Interviewer: The target is a LAGLIDADG family homing endonuclease from Thermococcaceae.

Target sequence: MYYENDSTRSGRWSVEATSKELYLFLIRPREVLFDIAKLYPREFLRGFFDSEGCVCLDRKRKRAFISASNYDIGLLRFCKELLEDIGIESTIVLTKKKGSKAIIRGKEYRYTSDLYEIRISKLQSIRAFHVDIGFTIERKQKLLQSYLDYVTGRTFTL

Starting minibinder: QRFRRVRASPSAKITLLFFIIFKANRFIRLRENGEVGEEEAATNSEELLRELEEMIEELAKRPSDDSSFRIRFEVDDGTIHITFETPDDRRRRR

The predicted pose of the binder on its target:
């Protein structure tokens, strides 16, 4: 027996599950999702940064930061609060203003909404993220580890 | 599409569920807000499937202290279908 959502309601994804509890978790509204995330803050943050995050390297300046872009500033503010509760500092910046132009591969685009980015750039915070949260996706976690090895005087090759 | 076994700790399973929620919500939002064309939407569906496979492969490399569940996902007419089966469902099939 499967519990399933109406695949026609929100467009382009549907979910079904053989567990009622799992199904209800997957379809929960955003506000309820945040209440659940407070019970599993590390898993929430790990899932968020695995899905939306990257390790950004500046090889010329030999530094890195962890970032994730999102149009939903409320989501990023919630992530920032969870990070602070764990002892990880972060900043949220406006990176693209609504209506601004971008040229990508010769094609012009205009942003339809303000785009924000949460950043973890303080070294101690990057170390804490690596230990307490981390990426499940190995390529991201290895890149972060390589940076941390470099800044502690280890051999560092990118 | 065949079911993929996910053998992972409870924490890793919860992480996977949040990951899926964020990917699905981003995909829906991009379509509803008109931020991507239909060609990009089809490409984003393929990218979502690739990222889900990558996440599942990473979980499969790790030791597990919990029973597995299975996941199947497929794209059909631009709709992403995600199906979960728990150990209790395997019992019911006997």
């Amino acid at each position: 027996m499967y519990y399933e959502n109406d695949s026609t309601r929100s467009g382009r994804w549907s979910v079904e599950a053989t567990s009622k509890e799992l199904y209800l978790f997957l379809i929960r509204p955003r506000e309820v999702l945040f209440d659940i995330a407070k019970l599993y803050p590390r898993e929430f943050l790990r899932g968020f940064f695995d899905s939306e995050g990257c390790v950004c390297l500046d090889r010329k300046r030999k530094r890195a930061f962890i970032s994730a872009s999102n149009y939903d500033i409320g989501l990023l503010r919630f992530c920032k609060e969870l990070l602070e509760d764990i002892g990880i500092e972060s900043t949220i910046v406006l990176t693209k203003k609504k209506g601004s132009k971008a040229i990508i591969r010769g094609k012009e685009y205009r942003y339809t909404s303000d785009l924000y980015e949460i950043r973890i750039s303080k070294l101690q915070s990057i170390r804490a993220f690596h230990v307490d949260i981390g990426f499940t996706i190995e390529r991201k976690q290895k890149l972060l580890q390589s940076y941390l090895d470099y800044v502690t005087g280890r051999t560092f090759t990118l | 599409q065949r079911f993929r076994r996910v053998r992972a700790s409870p924490s890793a399973k919860i992480t996977l569920l949040f990951f899926i929620i964020f990917k699905a919500n981003r995909f829906i939002r991009l379509r509803e807000n008109g931020e991507v064309g239909e060609e990009e939407a089809a490409t984003n569906s393929e990218e979502l499937l690739r990222e889900l496979e990558e996440m599942i492969e990473e979980l499969a490399k790790r030791p597990s202290d919990d029973s597995s569940f299975r996941i199947r996902f497929e794209v059909d007419d631009g709709t992403i279908h995600i199906t979960f089966e728990t150990p209790d469902d395997r019992r019911r099939r006997r």

Designer: All structures and binding effects here are predicted from modelled interfaces, not measured.

Interviewer: The first candidate combines Ile28Glu, Arg31Lys, Thr79Glu and Phe84Ile in the binder. How does it fare?

Designer: It ranks about level with the start, which remains the template, the design we build on. Originally, Ile28 and Arg31 in helix 1 touch target Trp13 and Arg12 respectively. In strand 3, Thr79 also meets that arginine, and Phe84 pairs with the target's backbone. None of the replacements holds a steady contact. New contacts from binder Arg29 and Glu35 to target Tyr71 may compensate.

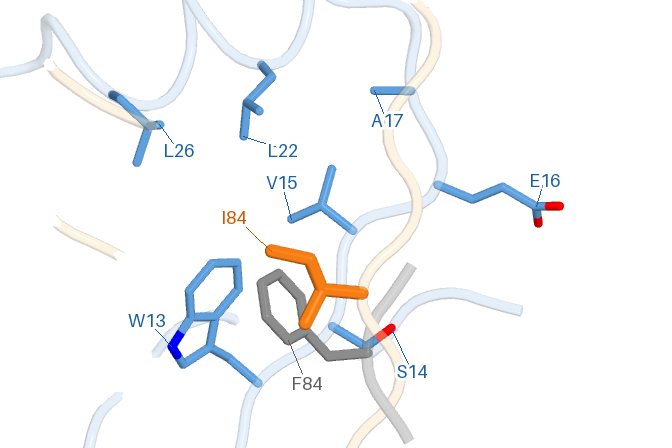
Phe84Ile near target Val15, Glu16, Leu22 and Leu26, with the old side chain gray, the new one orange and target residues blue. Dashes in these pictures mark polar contacts in a single prediction; only those that persist from model to model count as bonds in the text.

Interviewer: What about Phe27Leu, in helix 1?

Designer: The ranking is essentially unchanged, and so is the template. Phenylalanine rests against target Arg12, whereas leucine finds no lasting partner. The pose shifts, bringing binder Arg29 against target Tyr71 and binder Glu54 against target Arg139, so the ring's contact appears replaceable.

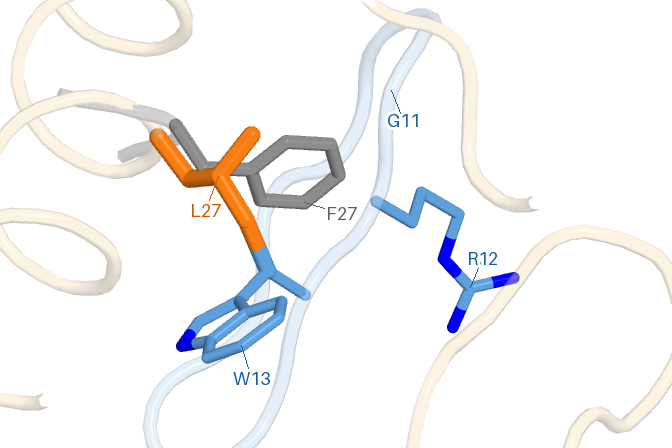
Phe27Leu beside target Gly11, Arg12 and Trp13.

Interviewer: And Phe84Ile by itself?

Designer: It ranks higher and becomes the template. Isoleucine gives up the ring's contacts with target Val15 and Ala17, but keeps those with Leu22 and Leu26, plus the backbone hydrogen bonds to Glu16 and Thr18. Binder Glu51 and Ile82 gain packing against target Ile137 and Trp13 respectively. Beta-branched residues suit strands, which may help the pairing, although the earlier combination shows no net benefit.

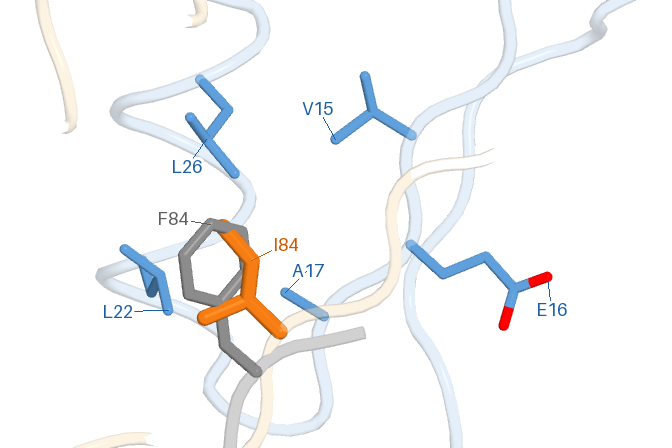
Phe84Ile among target Val15, Glu16, Ala17, Leu22 and Leu26.

Interviewer: What happens with Leu17Phe and Phe22Pro?

Designer: The calculation strongly disfavors them. In the template's helix 1, Leu17 touches target Leu22 and Phe25, while Phe22 nestles among target Phe44, Gly47, Phe48 and Leu75. The candidate cannot be placed reliably. Proline removes the ring and tends to break helices, making it the likelier cause, though the mutations aren't separated.

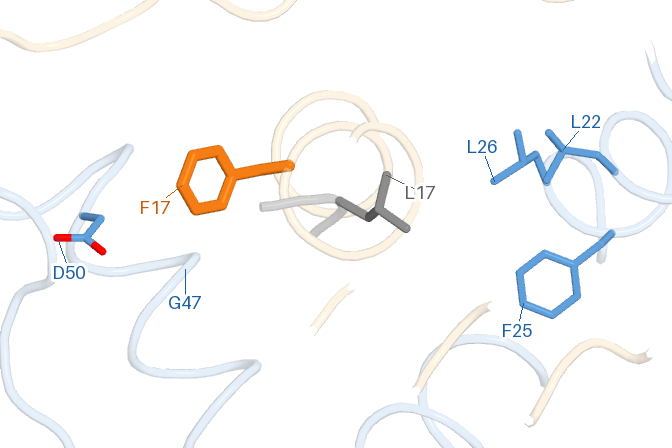
Leu17Phe with target Leu22, Phe25 and Leu26.

Interviewer: How do Ala24Lys and Glu51Asp do?

Designer: The modelled interaction gets much weaker. Ala24 in helix 1 sits against target Trp13, a contact the long, charged lysine loses. Glu51 in helix 2 touches target Ile137 and forms salt bridges with Arg139 and Lys140, but the shorter aspartate keeps only the Arg139 bridge. The binder also shifts and sheds other contacts. Either mutation could be responsible.

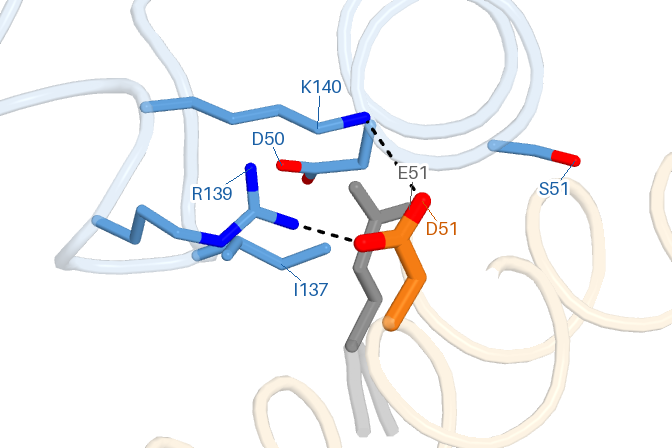
Glu51Asp near target Ile137, Arg139 and Lys140.

Interviewer: Suppose helix 1 takes Ser11Ala and Phe19Leu.

Designer: That candidate ranks far lower. The template's Ser11 hydrogen-bonds to target Glu43, and its Phe19 lies against target Asp50 and Ser51. Alanine lacks the hydroxyl and leucine the flat ring. Both losses could matter, but there is no trustworthy pose to show new contacts.

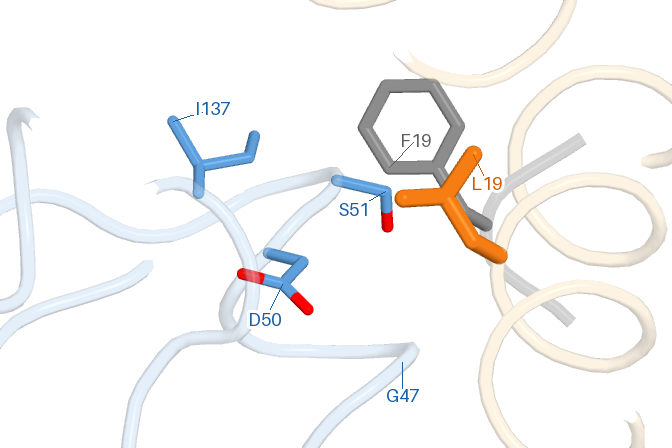
Phe19Leu beside target Gly47, Asp50, Ser51 and Ile137.

Interviewer: And Ser11Val with Ile20Tyr?

Designer: It underperforms badly in silico, and its placement is uncertain. Valine cannot make serine's hydrogen bond to target Glu43. Ile20, also in helix 1, only grazes target Trp13 and Leu26, and a bulkier tyrosine might not fit there.

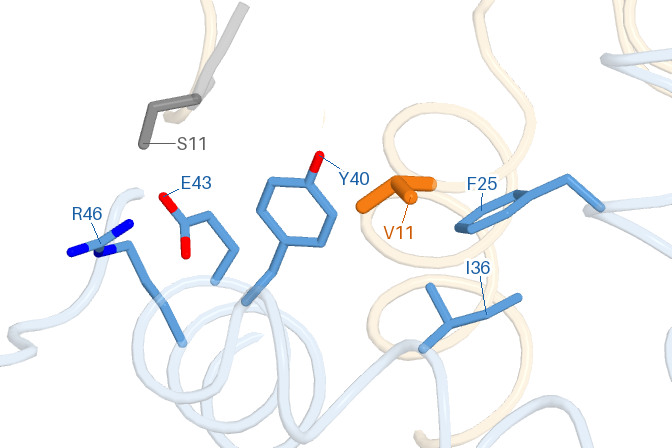
Ser11Val, with the variant laid onto the earlier design's pose, near target Tyr40, Glu43 and Arg46.

Interviewer: What about Ser11Asp with Glu54Lys?

Designer: This pair is heavily disfavored too, with no dependable pose. Aspartate would put negative charge beside target Glu43. In helix 2, Glu54 touches target Ile137 and pairs with Arg139, which lysine would be expected to repel. All three Ser11 replacements accompany large drops, suggesting that its hydroxyl matters, but each comes with a second mutation.

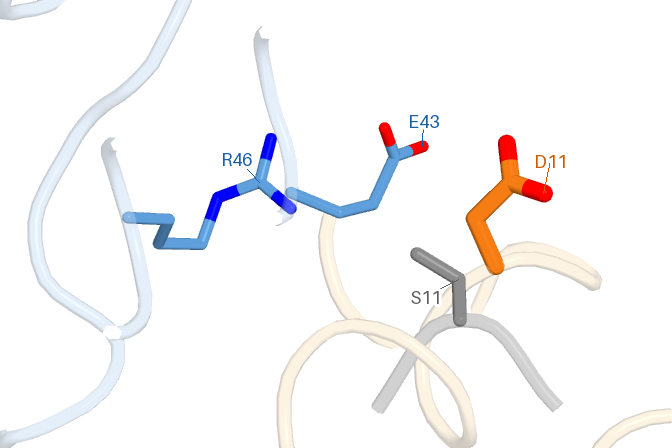
Ser11Asp beside target Glu43 and Arg46.

Interviewer: Where do Met55Phe and Pro87Glu land?

Designer: They outperform the template in silico, and both carry forward. Phe55 in helix 2 meets the same target residues as methionine: Asp50, Thr136 and Ile137. A rigid ring may cover that patch better. Binder Phe19 gains contact with target Ile137, while binder Glu58 stops packing against target Glu138. Loop position 87 has no steady partner before or after, though an indirect contribution remains possible.

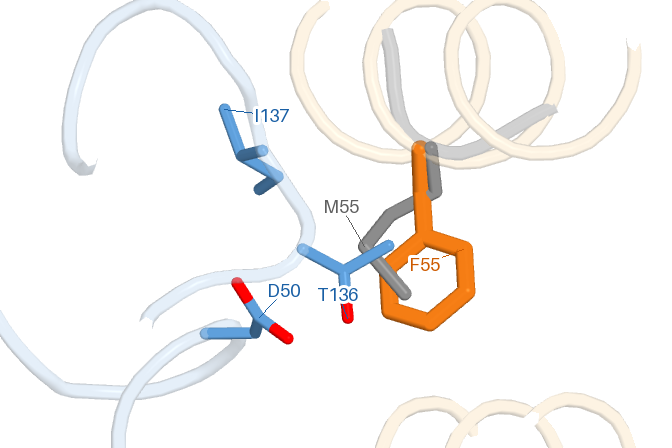
Met55Phe against target Asp50, Thr136 and Ile137.

Interviewer: How about Ile21Ala, Glu40Asp, Thr79Ser and Ile80Val together?

Designer: They rank lower. Ile21 in helix 1 reaches target Phe25, Leu26 and Leu33, whereas alanine reaches only Leu26. Position 40 in helix 2 loses its hydrogen bond to target Tyr71. In strand 3, position 79 lets go of target Arg12, and position 80 loses both its backbone pairing and its contact with target Trp13. Every side chain shrinks, so the cost may be spread across several sites.

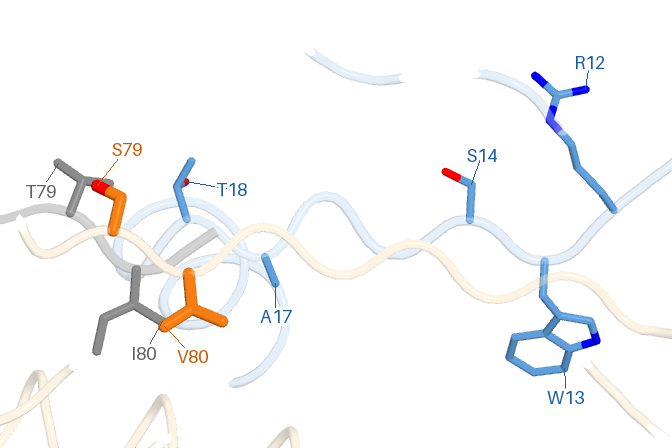
Ile80Val and Thr79Ser alongside target Arg12, Trp13 and Ser14.

Interviewer: What do Phe19Arg and Ile28Ser do?

Designer: They make the modelled interaction far weaker, leaving no reliable pose. Binder Ile28 has no steady contact in this template, so suspicion falls on position 19. Its ring covers target Asp50, Ser51 and Ile137, and flexible, charged arginine may substitute poorly despite the nearby aspartate.

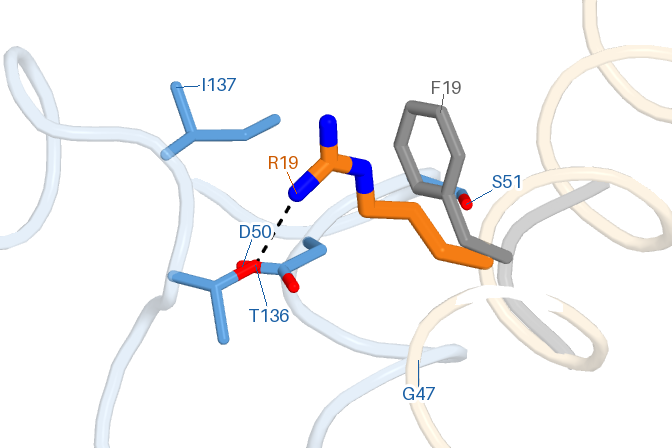
Phe19Arg near target Asp50, Ser51 and Ile137.

Interviewer: And Glu38Leu with Glu58Gln, both in helix 2?

Designer: The calculation disfavors them. Unlike the glutamate it replaces, Leu38 engages target Ala102, Ile104 and Tyr111. Gln58 removes a like-charge pairing with target Glu138 and touches Thr136 through Glu138. However, the pose moves, and binder Phe19, Asn33 and Glu51 lose contacts with target Ile137, Thr112 and Arg139 respectively. The new patch may cost more elsewhere than it supplies.

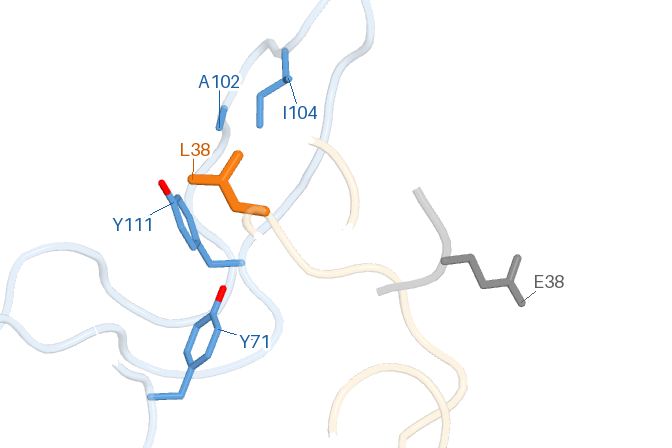
Glu38Leu, with the old binder laid onto the new pose, near target Ala102, Ile104 and Tyr111.

Interviewer: What does Phe22Met do alone?

Designer: It ranks far below the template. Methionine still touches target Phe44 and Phe48 but misses Gly47 and Leu75. The binder shifts, also losing contacts at target Thr136 and Ile137. As a single mutation, this is good evidence that hydrophobic character alone is insufficient here, and the pocket seems to need the ring's breadth.

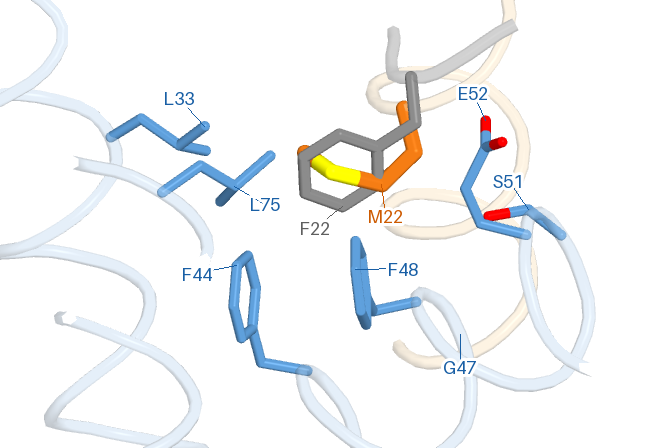
Phe22Met among target Phe44, Gly47, Phe48 and Leu75.

Interviewer: How does Leu17Ser with Phe55His compare?

Designer: It underperforms by a wide margin in silico. Ser17 loses leucine's contacts with target Leu22 and Phe25, His55 loses phenylalanine's with target Asp50, Thr136 and Ile137, and the pose changes. Making two packing residues more polar probably explains it, though their shares are unknown.

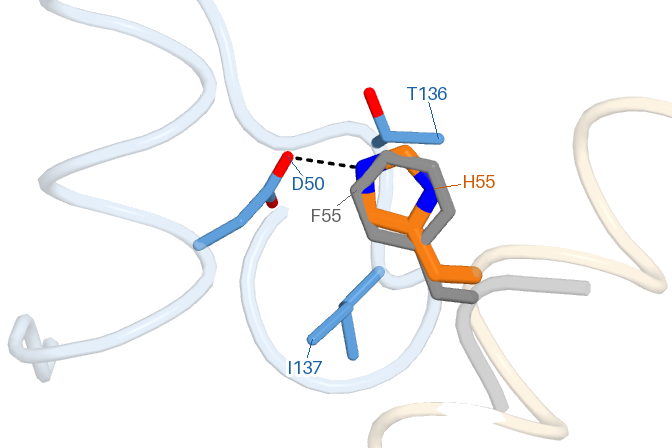
Phe55His beside target Asp50, Thr136 and Ile137.

Interviewer: What about Lys13Phe and Ile28Glu, in helix 1?

Designer: The modelled interaction gets stronger, making this the new template. Neither old residue has a steady partner. Now Phe13 rests on target Leu22, plausibly extending the hydrophobic face, and Glu28 lies against target Arg12 and Trp13. Elsewhere, binder Glu58 and Arg62 gain contacts along target Thr136 to Glu138, while binder Glu51 loses its salt bridges and Phe19 leaves target Ile137. Neither mutation can take sole credit.

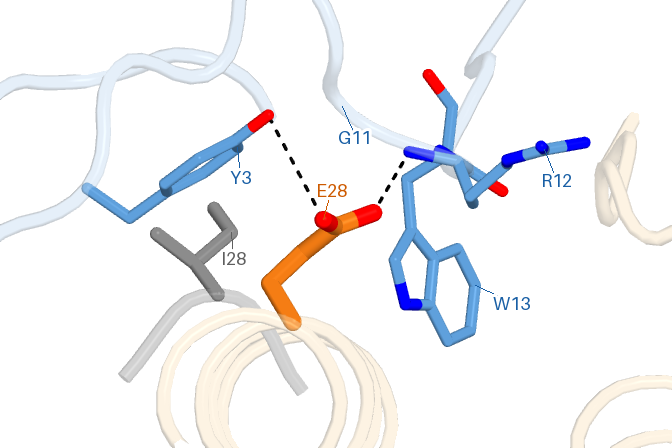
Ile28Glu near target Gly11, Arg12 and Trp13.

Interviewer: And Phe19Tyr, Ala24Met, Val36Tyr and Thr79Glu?

Designer: The calculation favors them, and all four join the template. Tyr19 preserves the ring against target Asp50 and Ser51. Met24 keeps alanine's packing on target Trp13, though not its backbone hydrogen bond. Loop position 36 still has no stable contact. Glu79 adds target Gly11 to the Arg12 contact, and its charge may suit that arginine. Binder Ser11 gains a hydrogen bond to target Arg46, while binder Glu28 and Glu58 lose some packing. The gain belongs to the set.

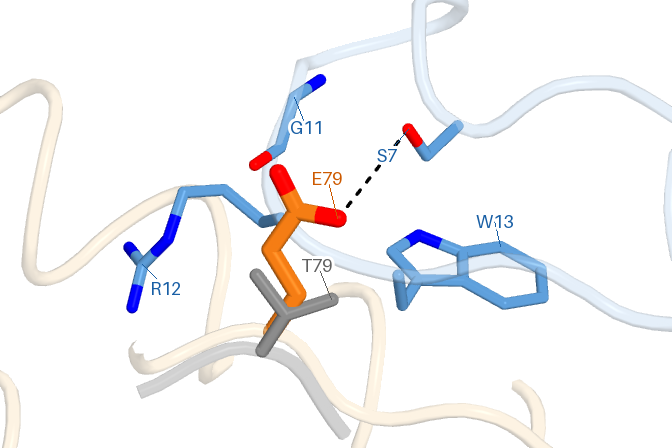
Thr79Glu beside target Ser7, Gly11, Arg12 and Trp13.

Interviewer: What comes of Glu32Arg?

Designer: It ranks about the same, so the template keeps glutamate. Neither residue at this helix 1 position steadily engages the target. Binder Glu35 gains a hydrogen bond to target Thr112, while binder Glu40 and Glu47 lose salt bridges to target Lys107 and Arg105, with no clear net effect.

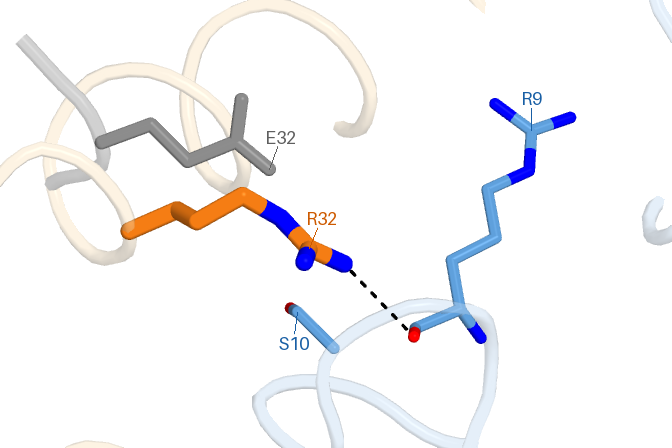
Glu32Arg near target Arg9 and Ser10.

Interviewer: And Ile21Leu with Glu58Gln?

Designer: That candidate ranks lower. Leu21 retains target Phe25 and Leu26 but loses Leu33. Gln58 keeps a hydrogen bond to the backbone of target Glu138 and removes the like charge, yet loses target Ile137. The salt bridges from binder Glu40 and Glu47 also disappear. Both Ile21 replacements miss target Leu33, hinting that isoleucine's shape matters, though neither is tested alone.

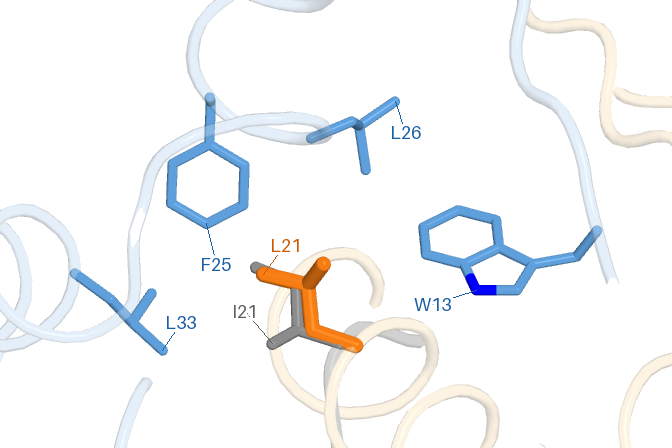
Ile21Leu among target Phe25, Leu26 and Leu33.

Interviewer: Which design comes out best overall?

Designer: The template carrying Lys13Phe, Phe19Tyr, Ala24Met, Ile28Glu, Val36Tyr, Met55Phe, Thr79Glu, Phe84Ile and Pro87Glu. It ranks far above the start, and its interface is predicted with confidence.

Final sequence: QRFRRVRASPSAFITLLFYIIFKMNRFERLRENGEYGEEEAATNSEELLRELEEFIEELAKRPSDDSSFRIRFEVDDGEIHITIETEDDRRRRR

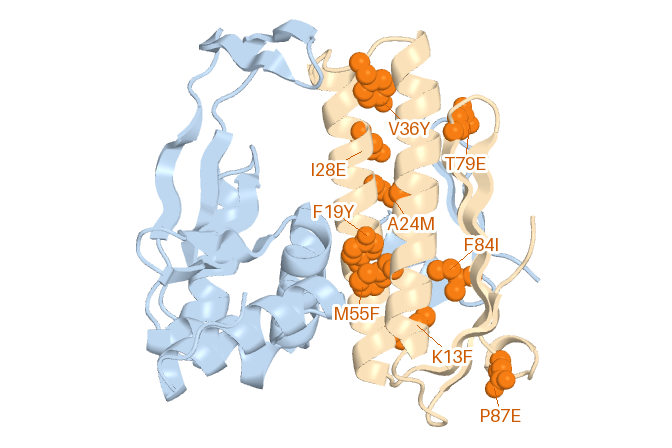
The whole final complex, with the target pale blue, the binder pale orange and side chains that differ from the start as orange spheres.

Interviewer: So what does this target want from a binder?

Designer: The predictions favor a largely hydrophobic helix beside a strand that pairs with the target's backbone from Arg12 to Thr18. Single mutations give the clearest preferences: binder Phe22 in the pocket around target Phe44 and Phe48, and isoleucine over phenylalanine at binder position 84.

Combined mutations suggest the rest. On the binder, they favor hydrophobic Phe13, Leu17 and Ile21 along target Leu22 to Leu33, an aromatic ring at 19, and phenylalanine at 55 against target Asp50, Thr136 and Ile137. Around that core, they favor binder Ser11 bonding to target Glu43, and glutamates at 28 and 79 near target Ser10 to Trp13.

The predictions argue against proline within helix 1, lysine at 24 or 54, and shrinking the core side chains or swapping them for strongly polar ones. Extra contacts or one less like-charge pair are no guarantee either: both candidates with Gln58 lose contacts elsewhere and rank lower.